Side-chain replacements in a minibinder against a bacterial N-acetyltransferase

The target was a bacterial N-acetyltransferase, with the sequence: MSDETVRNNPAKGRFELEIDGSLALAEYVLSDGVMVFTHTESPPALQGRGAASRLIHGALLQARDQGLKVRATCSFVVAYLKRHPEFADIEG

The starting design was a 91-residue minibinder: SSFDDDDDDVPEDDVYDAIFVFEQQKISDKTLKQLRKKAKEAKKTGDAEALEKFLKKNGMENLLKNYKNPRKFAKMLIKAYKIGMEVRRSQ

All structures were predicted, and the binding outcomes were computed from their interfaces rather than measured.

The first variant carried Glu86Ile in the binder's sixth helix, where the glutamate had grazed target Lys82. Predicted affinity was compromised, and the starting design remained the running best. No reliable pose emerged. Losing an acid near a lysine may have mattered, but so faint a contact explained little.

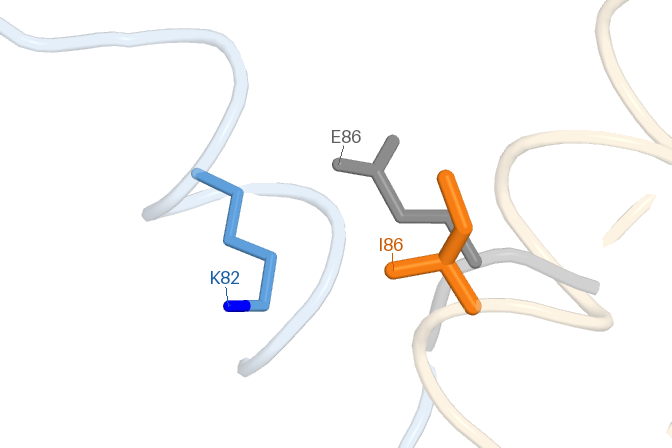
Glu86Ile beside target Lys82, with the old side chain in gray, the new one in orange and target residues in blue. Only one of the repeated predictions is pictured each time, with dashes for its possible hydrogen bonds; the text counts only contacts that most of the models share.

Asp13Glu lengthened an acid in the binder's second helix that had rested against target Gly50 and hydrogen-bonded to target Ser53. This variant was predicted to bind about as well as the running best and was not kept. Glu13 retained the glycine contact but lost the hydrogen bond, which suggested that the bond contributed little.

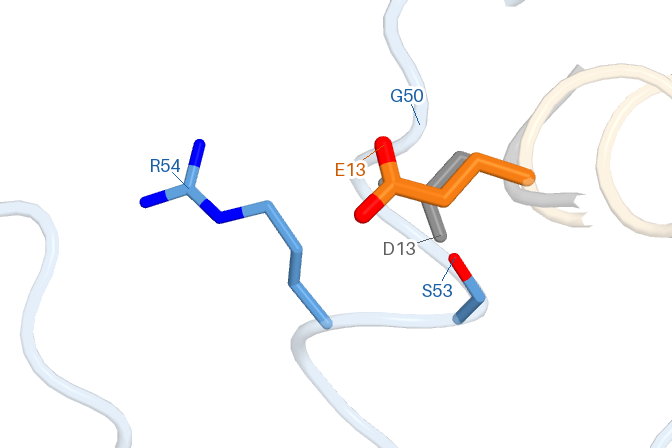
Asp13Glu near target Gly50, Ser53 and Arg54.

Val87Ile added a carbon to a sixth-helix side chain that had lain against target Val78 and Ala79. With it in the sequence, expected affinity was essentially unchanged, and valine stayed. Ile87 still met target Ala79 but exchanged Val78 for Ser75, so the extra bulk apparently shifted the packing without strengthening it.

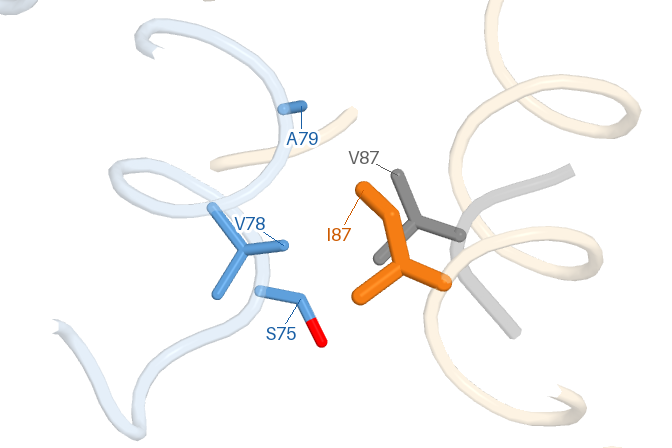
Val87Ile with target Ser75, Val78 and Ala79.

Phe3Glu placed an acid in the binder's first helix, at a position with no persistent target contact. Applied to the running best, it was neutral for predicted binding and was set aside. Glu3 was equally uninvolved, the likely reason for the result, although binder Tyr16 lost its contact with target Ser53.

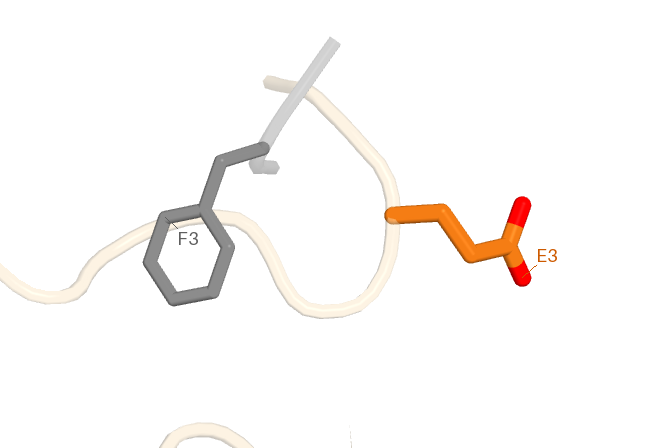
Phe3Glu, with the old binder laid onto the new pose and no target residue close enough to be drawn.

Asp13Asn removed the charge from the binder residue that met target Gly50 and Ser53. The computed verdict was neutral, and aspartate was retained. The complex could not be modelled with confidence, leaving the new contacts unknown. With that reservation, the two replacements at this position suggested that neither its charge nor its exact length was critical.

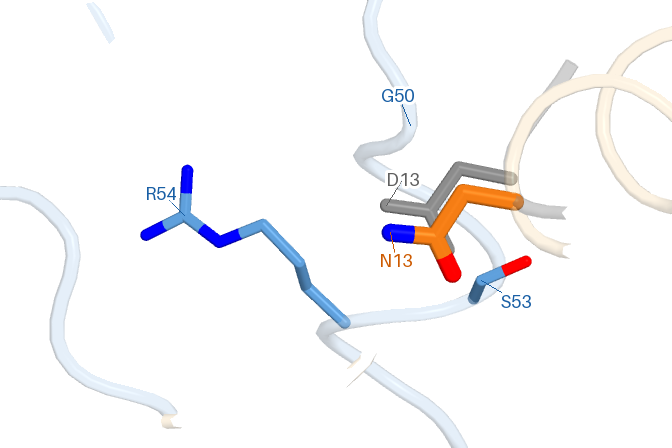
Asp13Asn near target Gly50, Ser53 and Arg54.

Asp17Leu altered a second-helix residue that had hydrogen-bonded to the backbone of target Gly48, Arg49 and Gly50 while lying against both glycines. Predicted affinity fell, and the replacement was rejected. No dependable pose was obtained. Glycine-rich loops often present backbone NH groups that cradle a carboxylate, and leucine, having no hydrogen-bond acceptor in its side chain, probably left these groups unsatisfied.

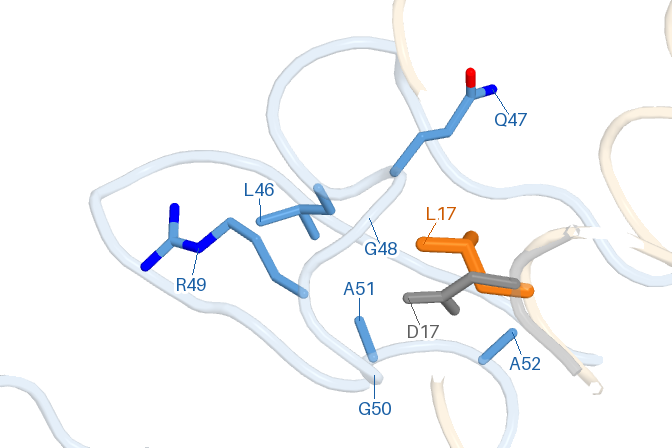
Asp17Leu, laid onto the earlier design's pose, beside the target stretch from Leu46 to Ala52.

Glu12His changed a second-helix residue that had only brushed target Arg83 and His84. The binder was predicted to hold the target much as before, so the running best stood. His12 made no lasting target contact, while binder Tyr16 gained a hydrogen bond to target His84. Position 12 appeared to be peripheral in this design.

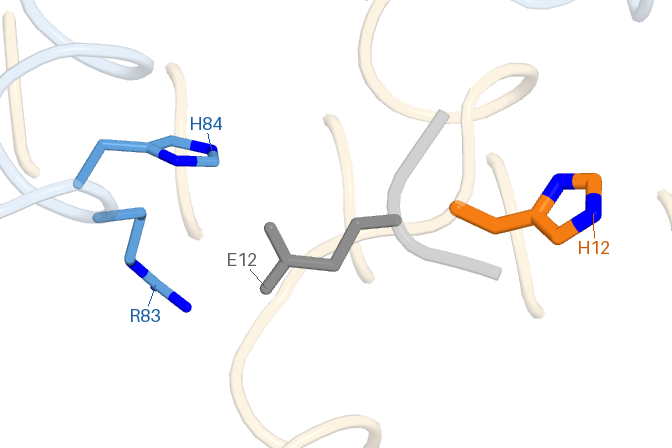
Glu12His near target Arg83 and His84.

Glu23Arg reversed the charge of a second-helix residue that had been in marginal contact with target Ser75. Expected affinity was lower, and the variant was dropped. Its pose was too uncertain to interpret. A long, positively charged side chain may have fitted poorly here, though the original contact gave no clear explanation.

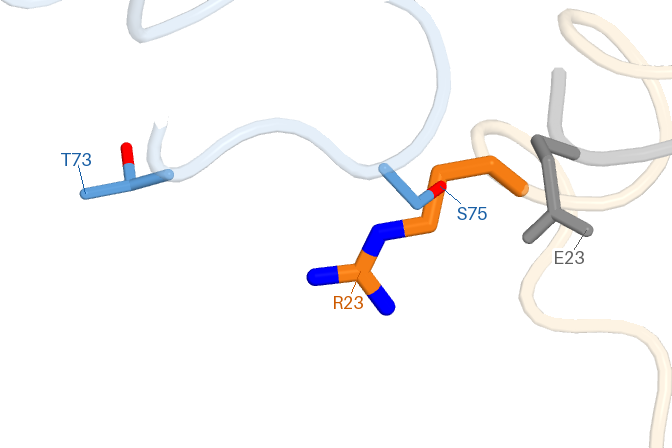
Glu23Arg near target Thr73 and Ser75.

Glu23His put an imidazole ring at the same binder position, on the fringe of target Ser75. It neither favored nor disfavored predicted binding and was not adopted. His23 lay against target Cys74 and hydrogen-bonded to Ser75, yet these additions brought no net benefit. The acid was apparently dispensable, so the arginine result more likely reflected that residue's length or positive charge.

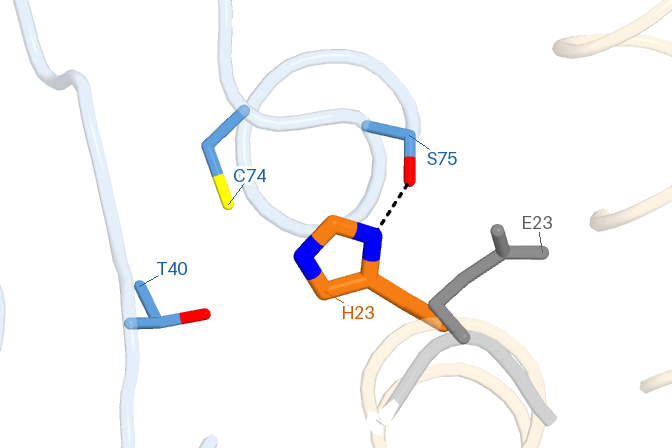
Glu23His with target Thr40, Cys74 and Ser75.

Tyr16Lys replaced a second-helix aromatic that had been surrounded by target Ser53, Phe76, Tyr80, Arg83 and His84. The predicted effect on binding was unfavorable, and tyrosine stayed. The model did not settle on a trustworthy pose. Lysine probably could not reproduce the ring's broad packing in this largely aromatic site, and it would have brought a positive charge close to target Arg83.

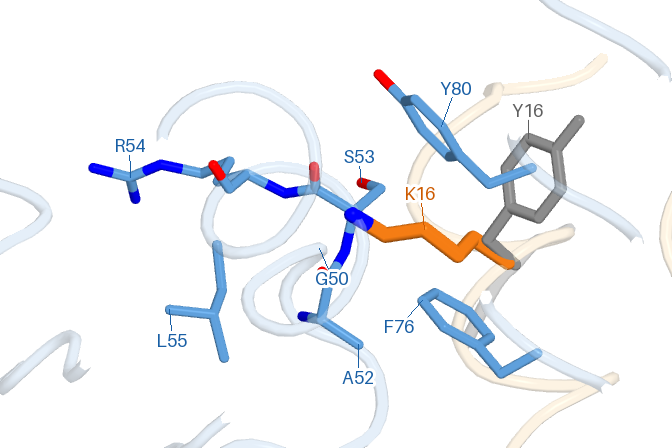
Tyr16Lys, laid onto the earlier design's pose, with target residues including Ser53, Phe76 and Tyr80.

Phe20Arg + Lys65Ala altered two binder contacts together. Phe20, in the second helix, had packed against target Thr40, Glu41, Ser42 and Phe76, and Lys65, in the fifth, had hydrogen-bonded to the backbone of target Pro44. Modelled affinity was compromised, and both replacements were discarded. No reliable pose was found. Loss of the ring's packing, loss of the hydrogen bond, or both could have been responsible, since neither replacement was tested alone.

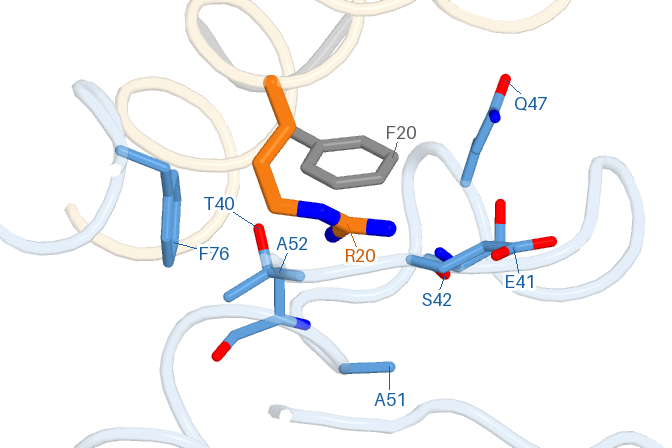
Phe20Arg from the double variant, laid onto the earlier design's pose, with target residues including Thr40, Glu41, Ser42 and Phe76.

Gly84Leu introduced a side chain at a sixth-helix position that had made no consistent contact with the target. This binder was predicted to bind better and became the running best. Leu84 itself only skimmed target Ser75, but binder Ile19 now packed against target Phe76, while binder Tyr16 lost contact with target Ser53. The benefit was probably indirect: leucine favors helices more than glycine does and may have steadied the binder's interacting surface.

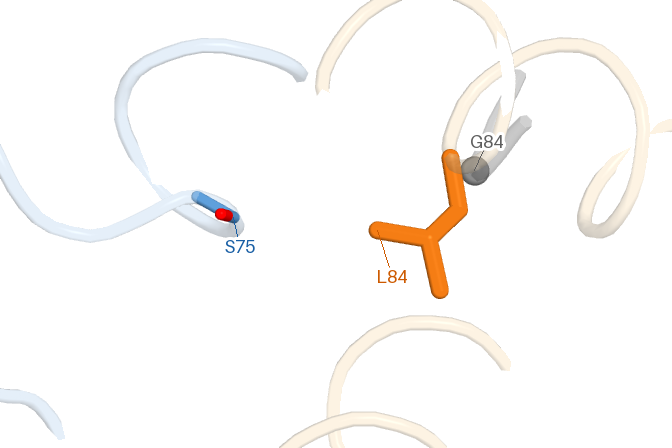
Gly84Leu near target Ser75.

On this Leu84 background, Asn62Leu removed a fifth-helix amide that had hydrogen-bonded to target Gln47. Expected affinity stayed about level, and asparagine was kept. Leu62 rested against target Pro44 and Gln47, while binder Val21 lost its own contact with that glutamine. The new nonpolar packing seemed roughly to offset what was given up.

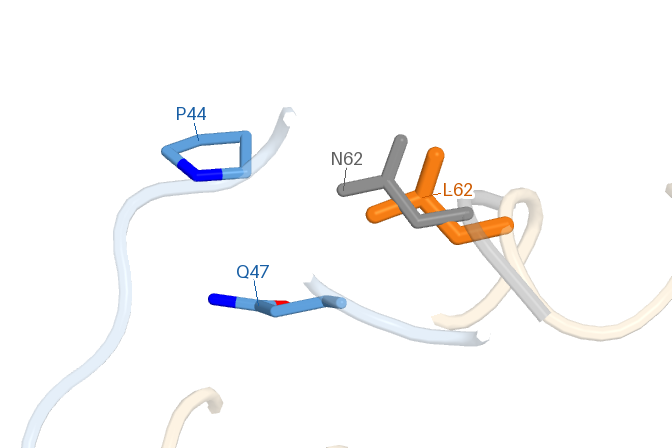
Asn62Leu with target Pro44 and Gln47.

Asp17Gln substituted a longer, neutral side chain for the aspartate, which in the running best touched target Gly48 and Gly50 and hydrogen-bonded to the backbone of Arg49 and Gly50. It strongly disfavored predicted binding and was rejected. As with leucine, no credible pose resulted. Glutamine can form hydrogen bonds, so polarity alone appeared insufficient, and the target loop probably required the negative charge, the short reach of aspartate, or both.

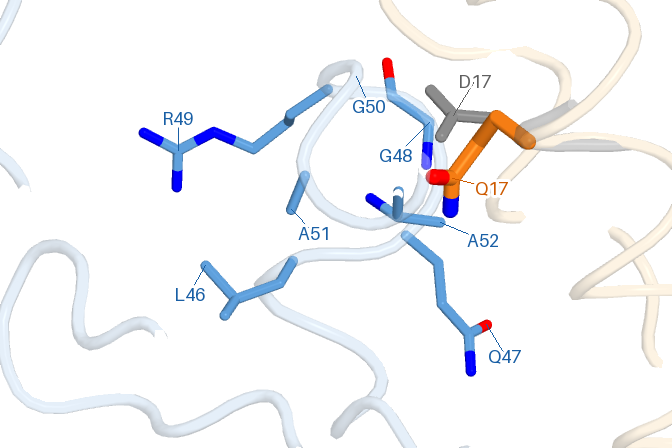
Asp17Gln, laid onto the earlier design's pose, beside the target stretch from Leu46 to Ala52.

Tyr16Phe removed the hydroxyl from a binder ring that by then lay against target Phe76, Tyr80, Arg83 and His84 and hydrogen-bonded to His84. The computed verdict was strongly favorable, and this variant became the running best. Phe16 kept all four packing partners and added target Ala79. The hydroxyl's hydrogen bond was gone, as were the contacts of binder Asp13 with target Gly50 and Ser53. Taken with the lysine result, this suggested a site suited to a nonpolar ring, which perhaps seated better without a hydroxyl to accommodate.

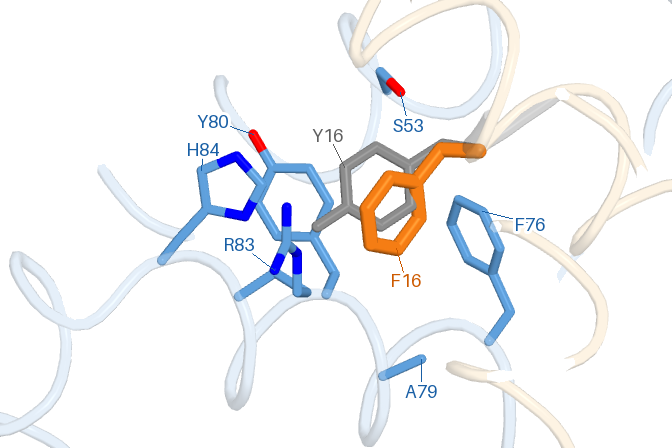
Tyr16Phe with target Ser53, Phe76, Ala79, Tyr80, Arg83 and His84.

Glu86Ile was then tested on the binder carrying Phe16 and Leu84, in which the glutamate again only grazed target Lys82. Predicted affinity was essentially unaltered, and glutamate remained. Ile86 formed no stable target contact. The same replacement had been unfavorable in the starting design, so its cost seemed to depend on the background, perhaps because an interface better anchored elsewhere could spare a weak peripheral attraction.

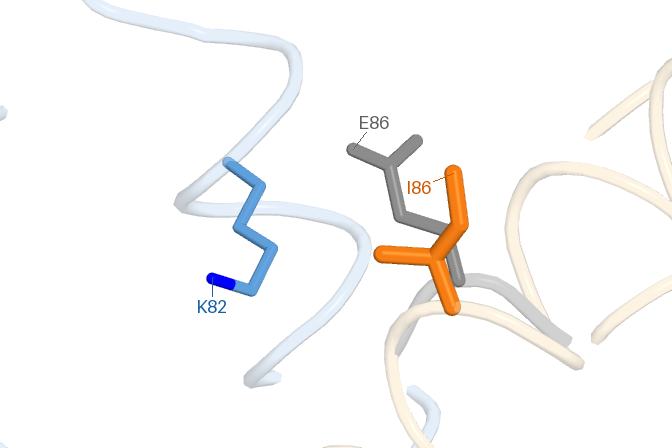
Glu86Ile near target Lys82.

Asn62Asp placed a charge on the binder residue that had touched and hydrogen-bonded to target Gln47. The variant was expected to bind about equally well and was not carried forward. Asp62 lay against target Pro44 and no longer engaged Gln47. Because leucine and aspartate were both tolerated, the hydrogen bond at this position was probably not essential.

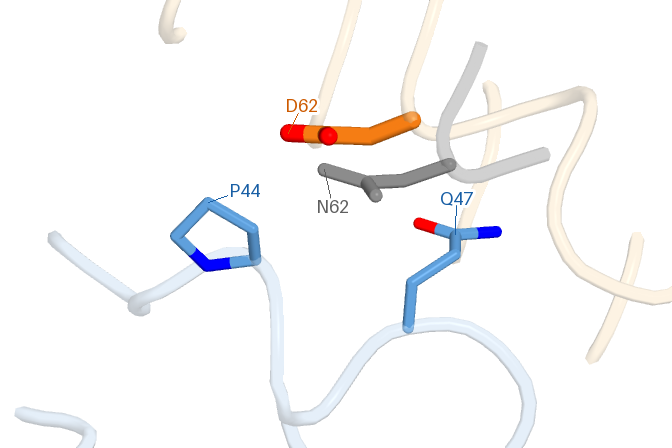
Asn62Asp with target Pro44 and Gln47.

Ala80Gly + Ile83Leu changed two residues of the binder's sixth helix. Ala80 had no regular target contact, whereas Ile83 had packed against target Arg83. With both in the sequence, predicted affinity was higher, and the pair entered the running best. Gly80 remained out of contact, and Leu83 reached target Ala79 as well as Arg83. Binder Glu12 gained a hydrogen bond to target His84, and binder Lys79 no longer sat close to the like charge of target Arg83. Better packing and reduced repulsion were plausible causes, but the gain could not be assigned to either replacement alone.

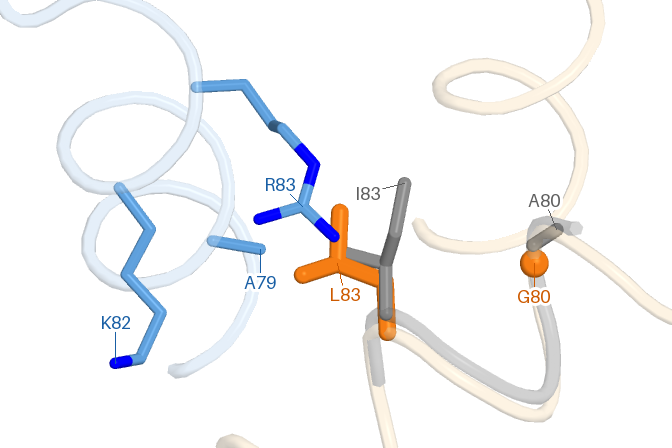
Ala80Gly + Ile83Leu near target Ala79, Lys82 and Arg83.

The best design overall thus combined Tyr16Phe + Ala80Gly + Ile83Leu + Gly84Leu. It was predicted to bind far better than the starting design, and its interface was modelled with confidence.

Its sequence was: SSFDDDDDDVPEDDVFDAIFVFEQQKISDKTLKQLRKKAKEAKKTGDAEALEKFLKKNGMENLLKNYKNPRKFAKMLIKGYKLLMEVRRSQ

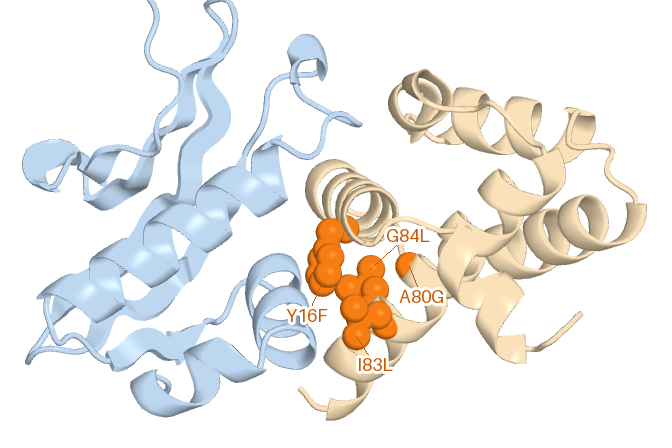
The final complex, with the target in pale blue, the binder in pale orange and side chains that differ from the start as orange spheres.

The predictions favored an interface built on the binder's second helix. Position 16 was best served by phenylalanine, set among target Phe76, Ala79, Tyr80, Arg83 and His84, and position 17 by aspartate, bonded to the backbone of the target's glycine-rich loop. Binder Phe20 packed broadly from target Thr40 through Ser42 to Gln47, Ala52 and Phe76, with binder Ile19 and Val21 alongside, although its importance was never isolated. In the sixth helix, the predictions favored leucine over glycine at 84 and, as a pair, Gly80 with Leu83. Nonpolar side chains at binder positions 83 and 87 covered the target helix around Ala79.

Polar contacts completed the final model. Binder Glu12 hydrogen-bonded to target His84, binder Glu23 and Gln91 to target Ser75, and binder Asn62 to target Gln47. Binder Gln24 and Lys65 bonded to the target backbone, and binder Glu86 formed salt bridges with target Lys82 and Arg83. Binder positions 3, 12, 13, 62 and 87 tolerated the replacements tried without predicted gain, and added contacts did not by themselves signal improvement. The predictions argued against leucine or glutamine at 17, lysine at 16, arginine at 23, the combination Phe20Arg + Lys65Ala and, in the starting background, isoleucine at 86.